Q: What is the target, and where is the site?

A: It is uL23, a protein of the bacterial large ribosomal subunit. The site spans parts of its helices, strands and loops. All structures and outcomes here are computed by a structural model, so they are plausible but unmeasured.

Q: Here is the target: MNKFDVIIKPLVTEKSMAEMENNKYTFQVAKNATKPEIKSAVEEIFNVKVEKVTTMNVRGKKKRQGATFGFTPSWKKAIVKLKEGSNTIEFFDSIQ

And the starting nanobody, numbered sequentially rather than by an antibody scheme: EVQLVESGGGVVQPGRSLRLSCAASGFRFSISLMHWVRQAPGKGLEWIGNIWFSGLTEYNPSLKSLVTISRDDSTNTLYLQMNSLRAEDTAIYYCARTSPFAFSPSHPLDGIQSWGKGTLVTVSS

Co-folded model of the target and the binder:
């Protein structure tokens, strides 16, 4: 599986930003991605060392479909803890 | 050196479609979060949408039905497809780049690191 098929995007919320202080980074990942695949993909994409991957399934949101309602697809969330001494995940170059 | 060069702008009739391109260089395009932003005459910047390195797109809700963003990582090119253009779509259209973890949906322009010089689209009969 291509690493960009595994890691879809980071999730940046107040909670996930606070977790970055503890070397934890939160991602939306492919629903069928396994923890070893997520670890490999994050290490390769961001050049970091991963200690632990925690995954959870998130239910899709209710959505109108014409005269009825449906749900957006469910998705998988991963929290990735980096090893002590690892590079941090770079996400902002200095403007200056 | 990071460079973003937009092209495809020009004068177009109302109701027509237009595709803009952005040629990117000087950074690892394949892991970037790319945006389109526009500025109408005398107005502030309006975020159009973005595309993540995975190909996932997100759009300004007010523009979602009119635009499609895509990317081609083999040519380091970002695209904006605009349909059913109206006079109010007259603007300078900018290609922009954000680090993947710098983006906030509530403030989509914050954290933009690099801007193109823009391409002018004029919608006029």
């Amino acid at each position: 599986m291509n690493k960009f098929d595994v890691i879809i995007k980071p999730l940046v919320t107040e909670k996930s930003m606070a977790e970055m202080e503890n070397n934890k980074y939160t991602f939306q990942v492919a629903k069928n991605a396994t923890k070893p695949e997520i670890k490999s993909a994050v290490e390769e994409i961001f050049n970091v060392k991963v200690e632990k991957v925690t995954t959870m399934n998130v239910r899709g949101k209710k959505k109108r479909q014409g005269a009825t309602f449906g749900f957006t697809p469910s998705w998988k969330k991963a929290i990735v803890k980096l090893k002590e001494g690892s590079n941090t995940i770079e996400f902002f170059d200095s403007i200056q | 050196e990071v460079q973003l060069v937009e092209s495809g702008g020009g004068v177009v009739q109302p109701g027509r479609s237009l595709r803009l391109s952005c040629a990117a260089s000087g950074f690892r395009f394949s892991i970037s979060l790319m945006h389109w932003v526009r500025q109408a005459p005398g107005k502030g910047l309006e975020w159009i949408g973005n595309i993540w390195f995975s190909g996932l797109t997100e759009y300004n809700p007010s523009l979602k039905s009119l635009v499609t963003i895509s990317r081609d990582d083999s040519t380091n090119t970002l695209y904006l497809q605009m349909n059913s253009l109206r006079a109010e779509d007259t603007a300078i259209y900018y290609c922009a780049r954000t680090s993947p973890f710098a983006f906030s949906p509530s403030h989509p322009l914050d954290g933009i690191q690099s801007w193109g010089k823009g391409t002018l689209v004029t919608v006029s009969s």

What do W52E in its CDR2 loop and P100V and F101M in CDR3 do?

A: They are predicted to diminish binding, so the start remains the incumbent, the best design so far. Neither design is placed reliably on the target, so contacts cannot explain the difference.

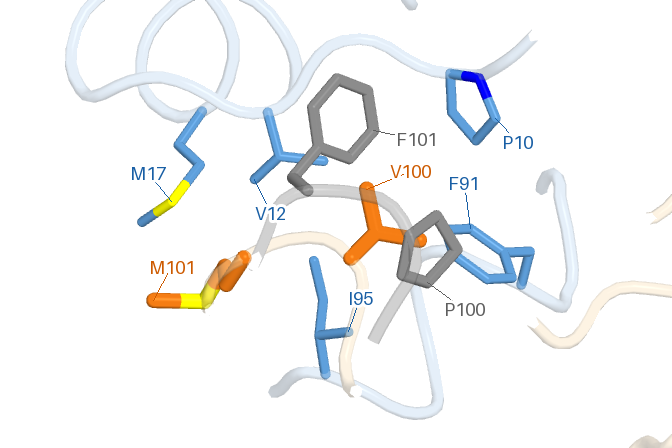
F101M and P100V near target Pro10 and Val12, with the old binder overlaid on the new pose, old side chains gray, new ones orange and target residues blue. These views use one predicted model apiece and draw its polar contacts as dashes; some don't hold up in repeat predictions, and the text doesn't count them.

Q: What about S99Y, P100L and F103Y in CDR3?

A: This mutant is predicted to bind far more tightly and becomes the incumbent. It settles into a defined pose, with Tyr99 against target Asp93 and Ser94, and Tyr103 just grazing target Val12. Leu100 meets target Phe46 and Asp93, and its backbone hydrogen-bonds to the latter. Proline lacks a backbone NH, so replacing it may permit that bond, though no swap is isolated.

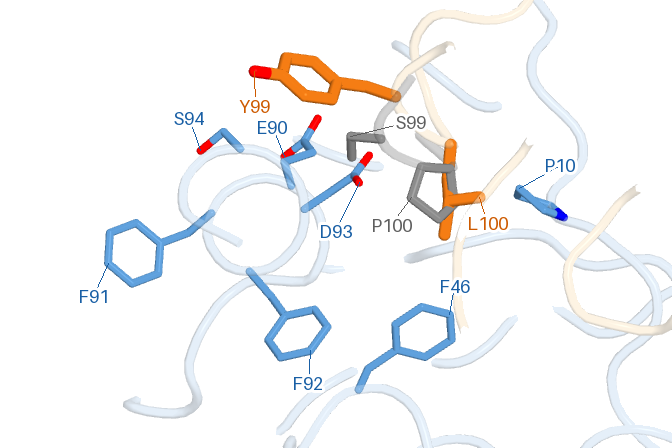
P100L and S99Y near target Phe46, Asp93 and Ser94.

Q: And F27L in CDR1 with S54Y in CDR2?

A: The mutant is far less likely to bind, by the model, and its placement is uncertain. Binder Phe27 only brushes target Gln96, whereas Ser54 touches target Ile8 and hydrogen-bonds to its backbone. Tyrosine may be too long to keep that bond, but either swap could be responsible.

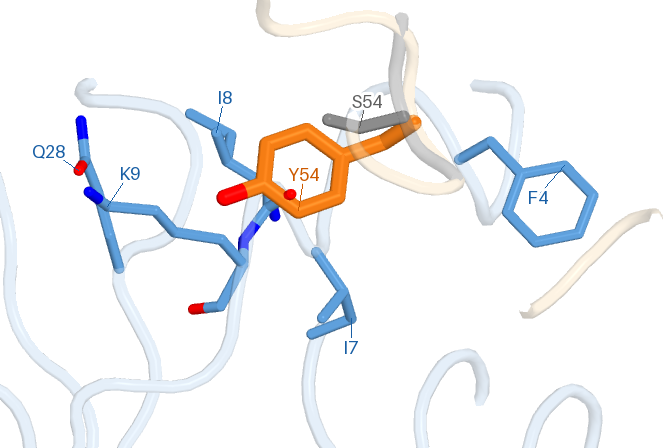
S54Y overlaid on the earlier pose, near target Ile7, Ile8 and Lys9.

Q: What does E58Y in CDR2 do?

A: It is predicted to diminish binding sharply, leaving no reliable pose. Binder Glu58 forms a salt bridge with target Lys9, which neutral tyrosine cannot replace.

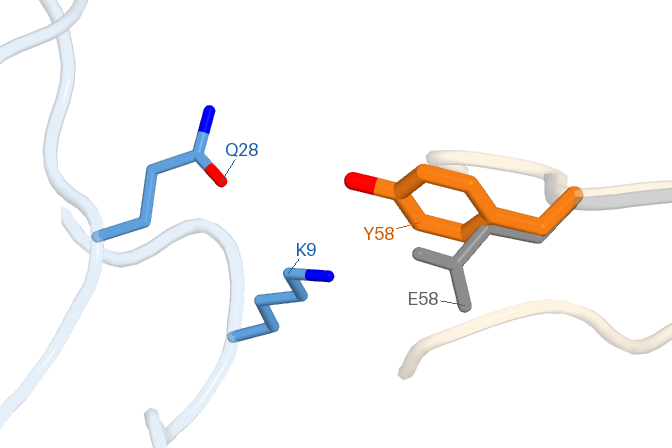
E58Y overlaid on the earlier pose, near target Lys9 and Gln28.

Q: And a smaller residue there, E58T?

A: Predicted binding is again far weaker, with no settled pose. Threonine is polar but uncharged, which suggests that tyrosine's bulk is not the whole problem.

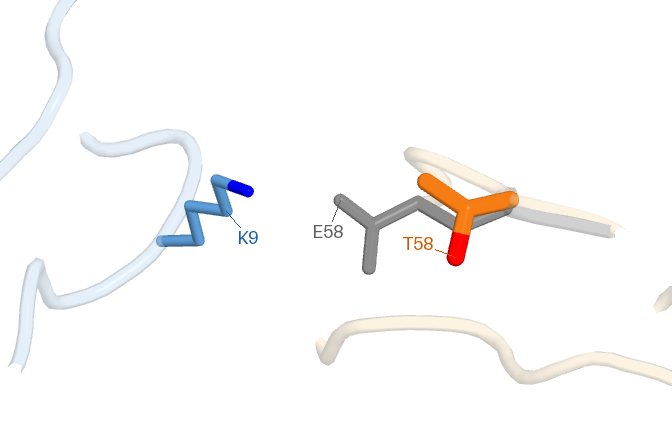
E58T overlaid on the earlier pose, beside target Lys9.

Q: How about L56Y in CDR2 with F101M?

A: The pair is predicted to boost binding and is carried forward. Tyr56 lies against target Ile8 and Lys9, as leucine does. Binder Phe101 contacts target Pro10, Val12, Met20, Tyr25, Phe27 and Ile89. Met101 keeps only Pro10, Tyr25 and Ile89, but adds a backbone hydrogen bond to target Asp93. Binder Arg28 also loses its packing against target Phe92. Flexible methionine may let the backbone settle better, or tyrosine may cover its patch better.

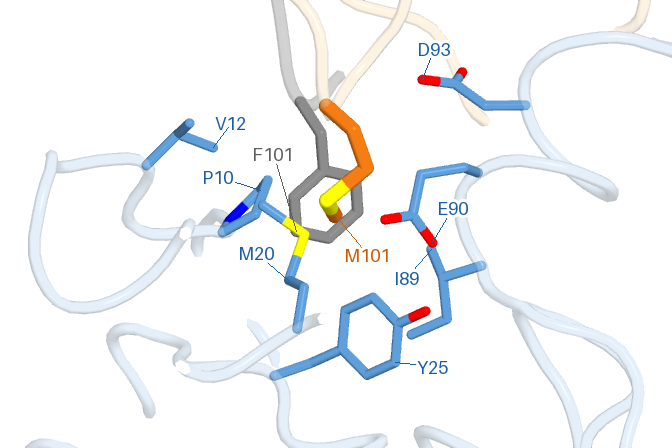
F101M near target Pro10, Tyr25, Ile89 and Asp93.

Q: What happens with E58M?

A: This mutant is predicted to bind much more weakly and cannot be placed reliably. Methionine has roughly glutamate's reach without its charge, pointing to the salt bridge with target Lys9 as what matters.

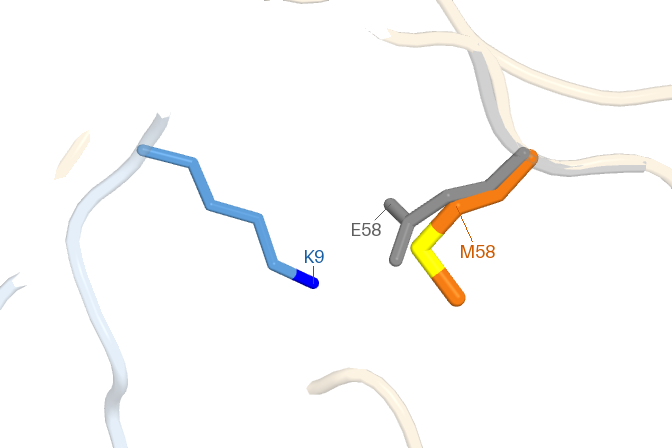
E58M overlaid on the earlier pose, beside target Lys9.

Q: And Y56E, Y99S and M101F?

A: Together they are predicted to diminish binding greatly. Glu56 touches target Ile8 but loses Lys9, despite their opposite charges, while Ser99 still meets target Asp93. Phe101 regains its broad contacts but loses the backbone hydrogen bond, and binder Arg28 returns to target Phe92. Wider contact evidently need not mean a better design, though the blame cannot be divided.

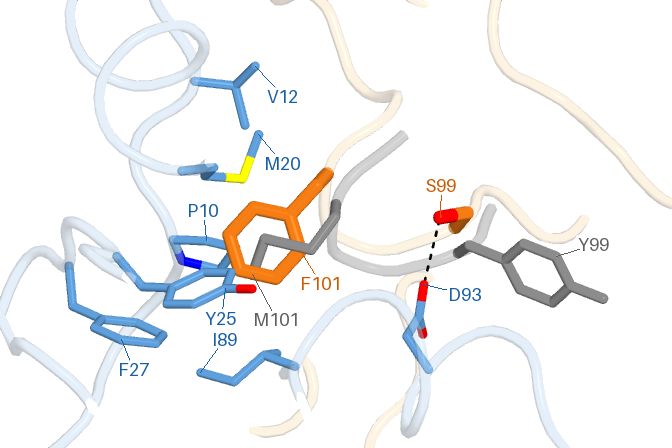
M101F and Y99S near target Pro10, Met20, Tyr25 and Asp93.

Q: What about S54W with P105I in CDR3?

A: By the model, binding is far less likely, and the pose becomes uncertain. Binder Pro105 only skims target Val12. Tryptophan lacks the hydroxyl of Ser54 and may crowd target Ile8, although removing proline could also loosen CDR3.

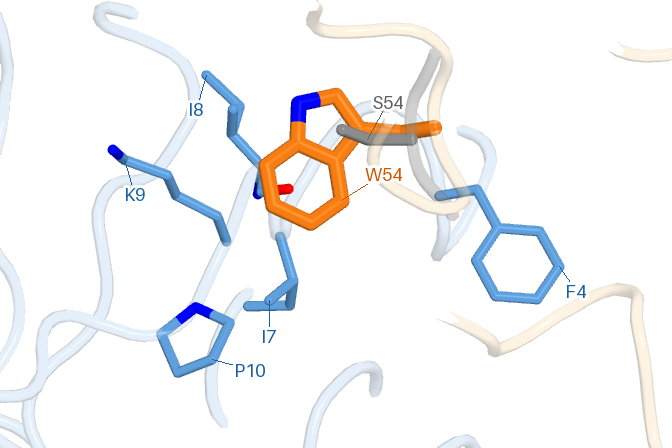
S54W overlaid on the earlier pose, near target Phe4, Ile7 and Ile8.

Q: What do Y99S, L100P and Y103F do?

A: Restoring these starting residues is predicted to diminish binding severely, and no dependable pose remains. This fits a role for Leu100's contact with target Phe46 and backbone bond to Asp93, but the three again change together.

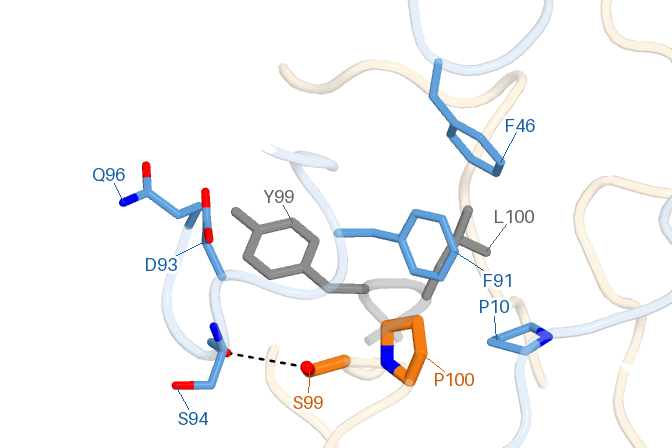
L100P and Y99S near target Phe46, Asp93 and Ser94.

Q: How do F27N and R28Y in CDR1 fare with E58Q?

A: They are predicted to diminish binding greatly, leaving the pose unresolved. Binder Phe27 and Arg28 only graze target Gln96, and Arg28 also skims target Phe92. Glutamine cannot form the salt bridge with target Lys9, a likely cause, though the CDR1 swaps may contribute.

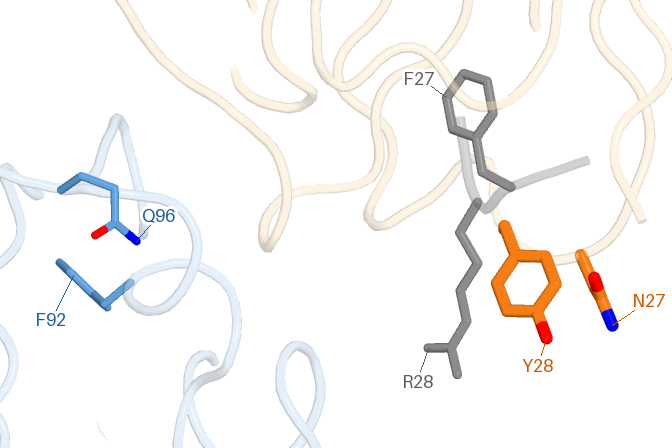
R28Y and F27N near target Phe92 and Gln96.

Q: And Y99S, L100P and M101F in CDR3?

A: The mutant is predicted to bind far more weakly, with no clear placement, so the incumbent stands. Keeping binder Tyr103 is not enough. Leu100 and Met101 both make backbone hydrogen bonds to target Asp93, and losing these plausibly unanchors the loop.

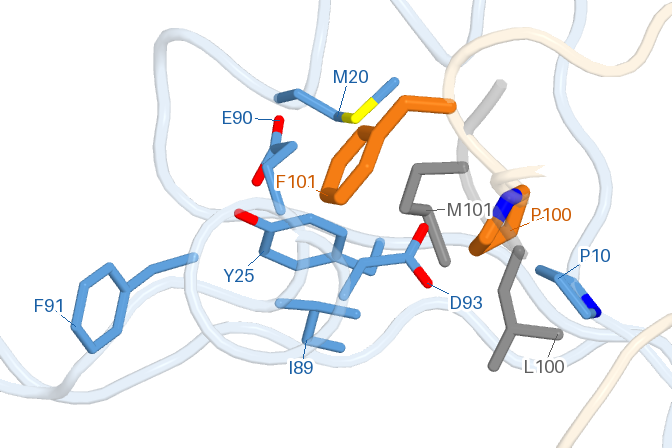
M101F and L100P overlaid on the earlier pose, near target Pro10, Ile89 and Asp93.

Q: What does S54L do alone?

A: It makes binding much less likely, by the model, with no reliable pose. Unlike serine's, leucine's side chain cannot hydrogen-bond to the backbone of target Ile8, so this spot appears to need something small and polar.

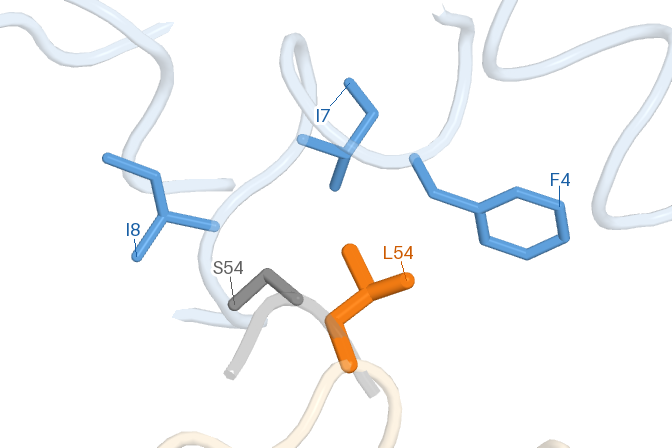
S54L near target Phe4, Ile7 and Ile8.

Q: And F53P with Y56V in CDR2?

A: Predicted binding is far weaker, and placement uncertain. Phe53 rests against target Phe4, Ile7 and Pro10, and Tyr56 against target Ile8 and Lys9. Removing both aromatic rings probably strips away packing, and proline may distort the loop.

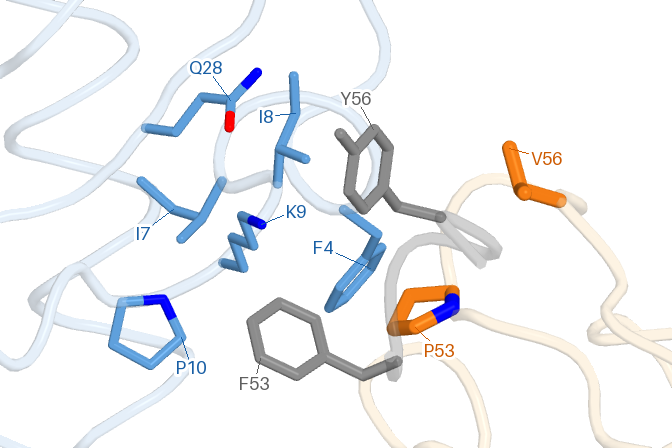
F53P and Y56V near target Phe4, Ile7, Ile8, Lys9 and Pro10.

Q: What about Y103H and P105G?

A: They are predicted to diminish binding sharply, and the pose is no longer defined. Binder Tyr103 and Pro105 only brush target Val12, so contacts do not explain this. Glycine may make CDR3 too flexible.

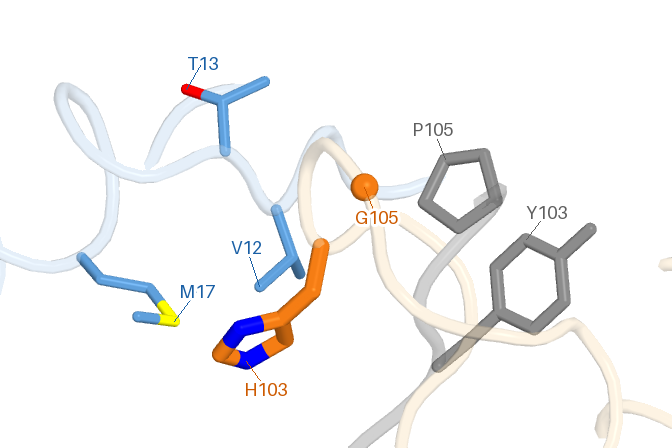
Y103H and P105G overlaid on the earlier pose, near target Val12, Thr13 and Met17.

Q: And Y99R?

A: It is predicted to boost binding and is kept. Binder Tyr99 contacts target Asp93, whereas Arg99 reaches target Ser94 too, and binder Met101 gains packing against Asp93. A positive charge may suit this acidic spot, although no salt bridge is modelled.

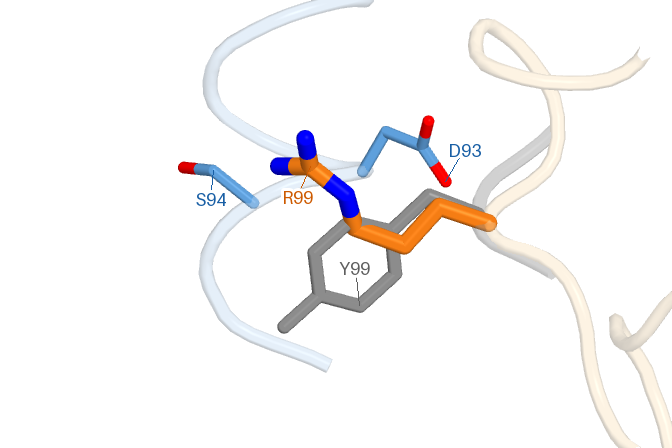
Y99R beside target Asp93 and Ser94.

Q: Which design is best overall?

A: The one carrying L56Y, S99R, P100L, F101M and F103Y. It is predicted to bind far more tightly than the start, with moderate confidence in its interface.

Its sequence is: EVQLVESGGGVVQPGRSLRLSCAASGFRFSISLMHWVRQAPGKGLEWIGNIWFSGYTEYNPSLKSLVTISRDDSTNTLYLQMNSLRAEDTAIYYCARTRLMAYSPSHPLDGIQSWGKGTLVTVSS

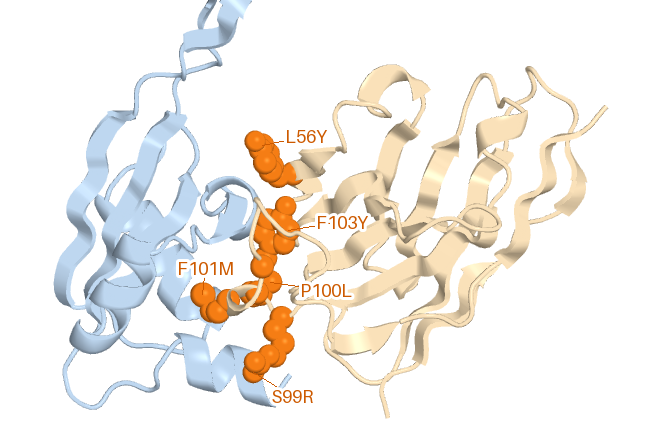
The final complex, with the target pale blue, the binder pale orange and side chains that differ from the start as orange spheres.

Q: What does this target want from a binder?

A: In CDR2, the predictions favor aromatic Trp52, Phe53 and Tyr56 along target Ile7 to Pro10, small, polar Ser54 at the Ile8 backbone, and acidic Glu58 opposite Lys9. In CDR3 they favor Arg99 beside target Asp93, with hydrophobic Leu100 at target Phe46 and Met101 at target Pro10 and Ile89, both backbones bonding to Asp93. Binder Ile31, never varied, covers target Phe4, Ile45 and Phe92. The predictions disfavor neutral residues at binder position 58 and bulk at 54 and, less certainly because those swaps come in groups, proline at 53 or 100 and replacing Pro105.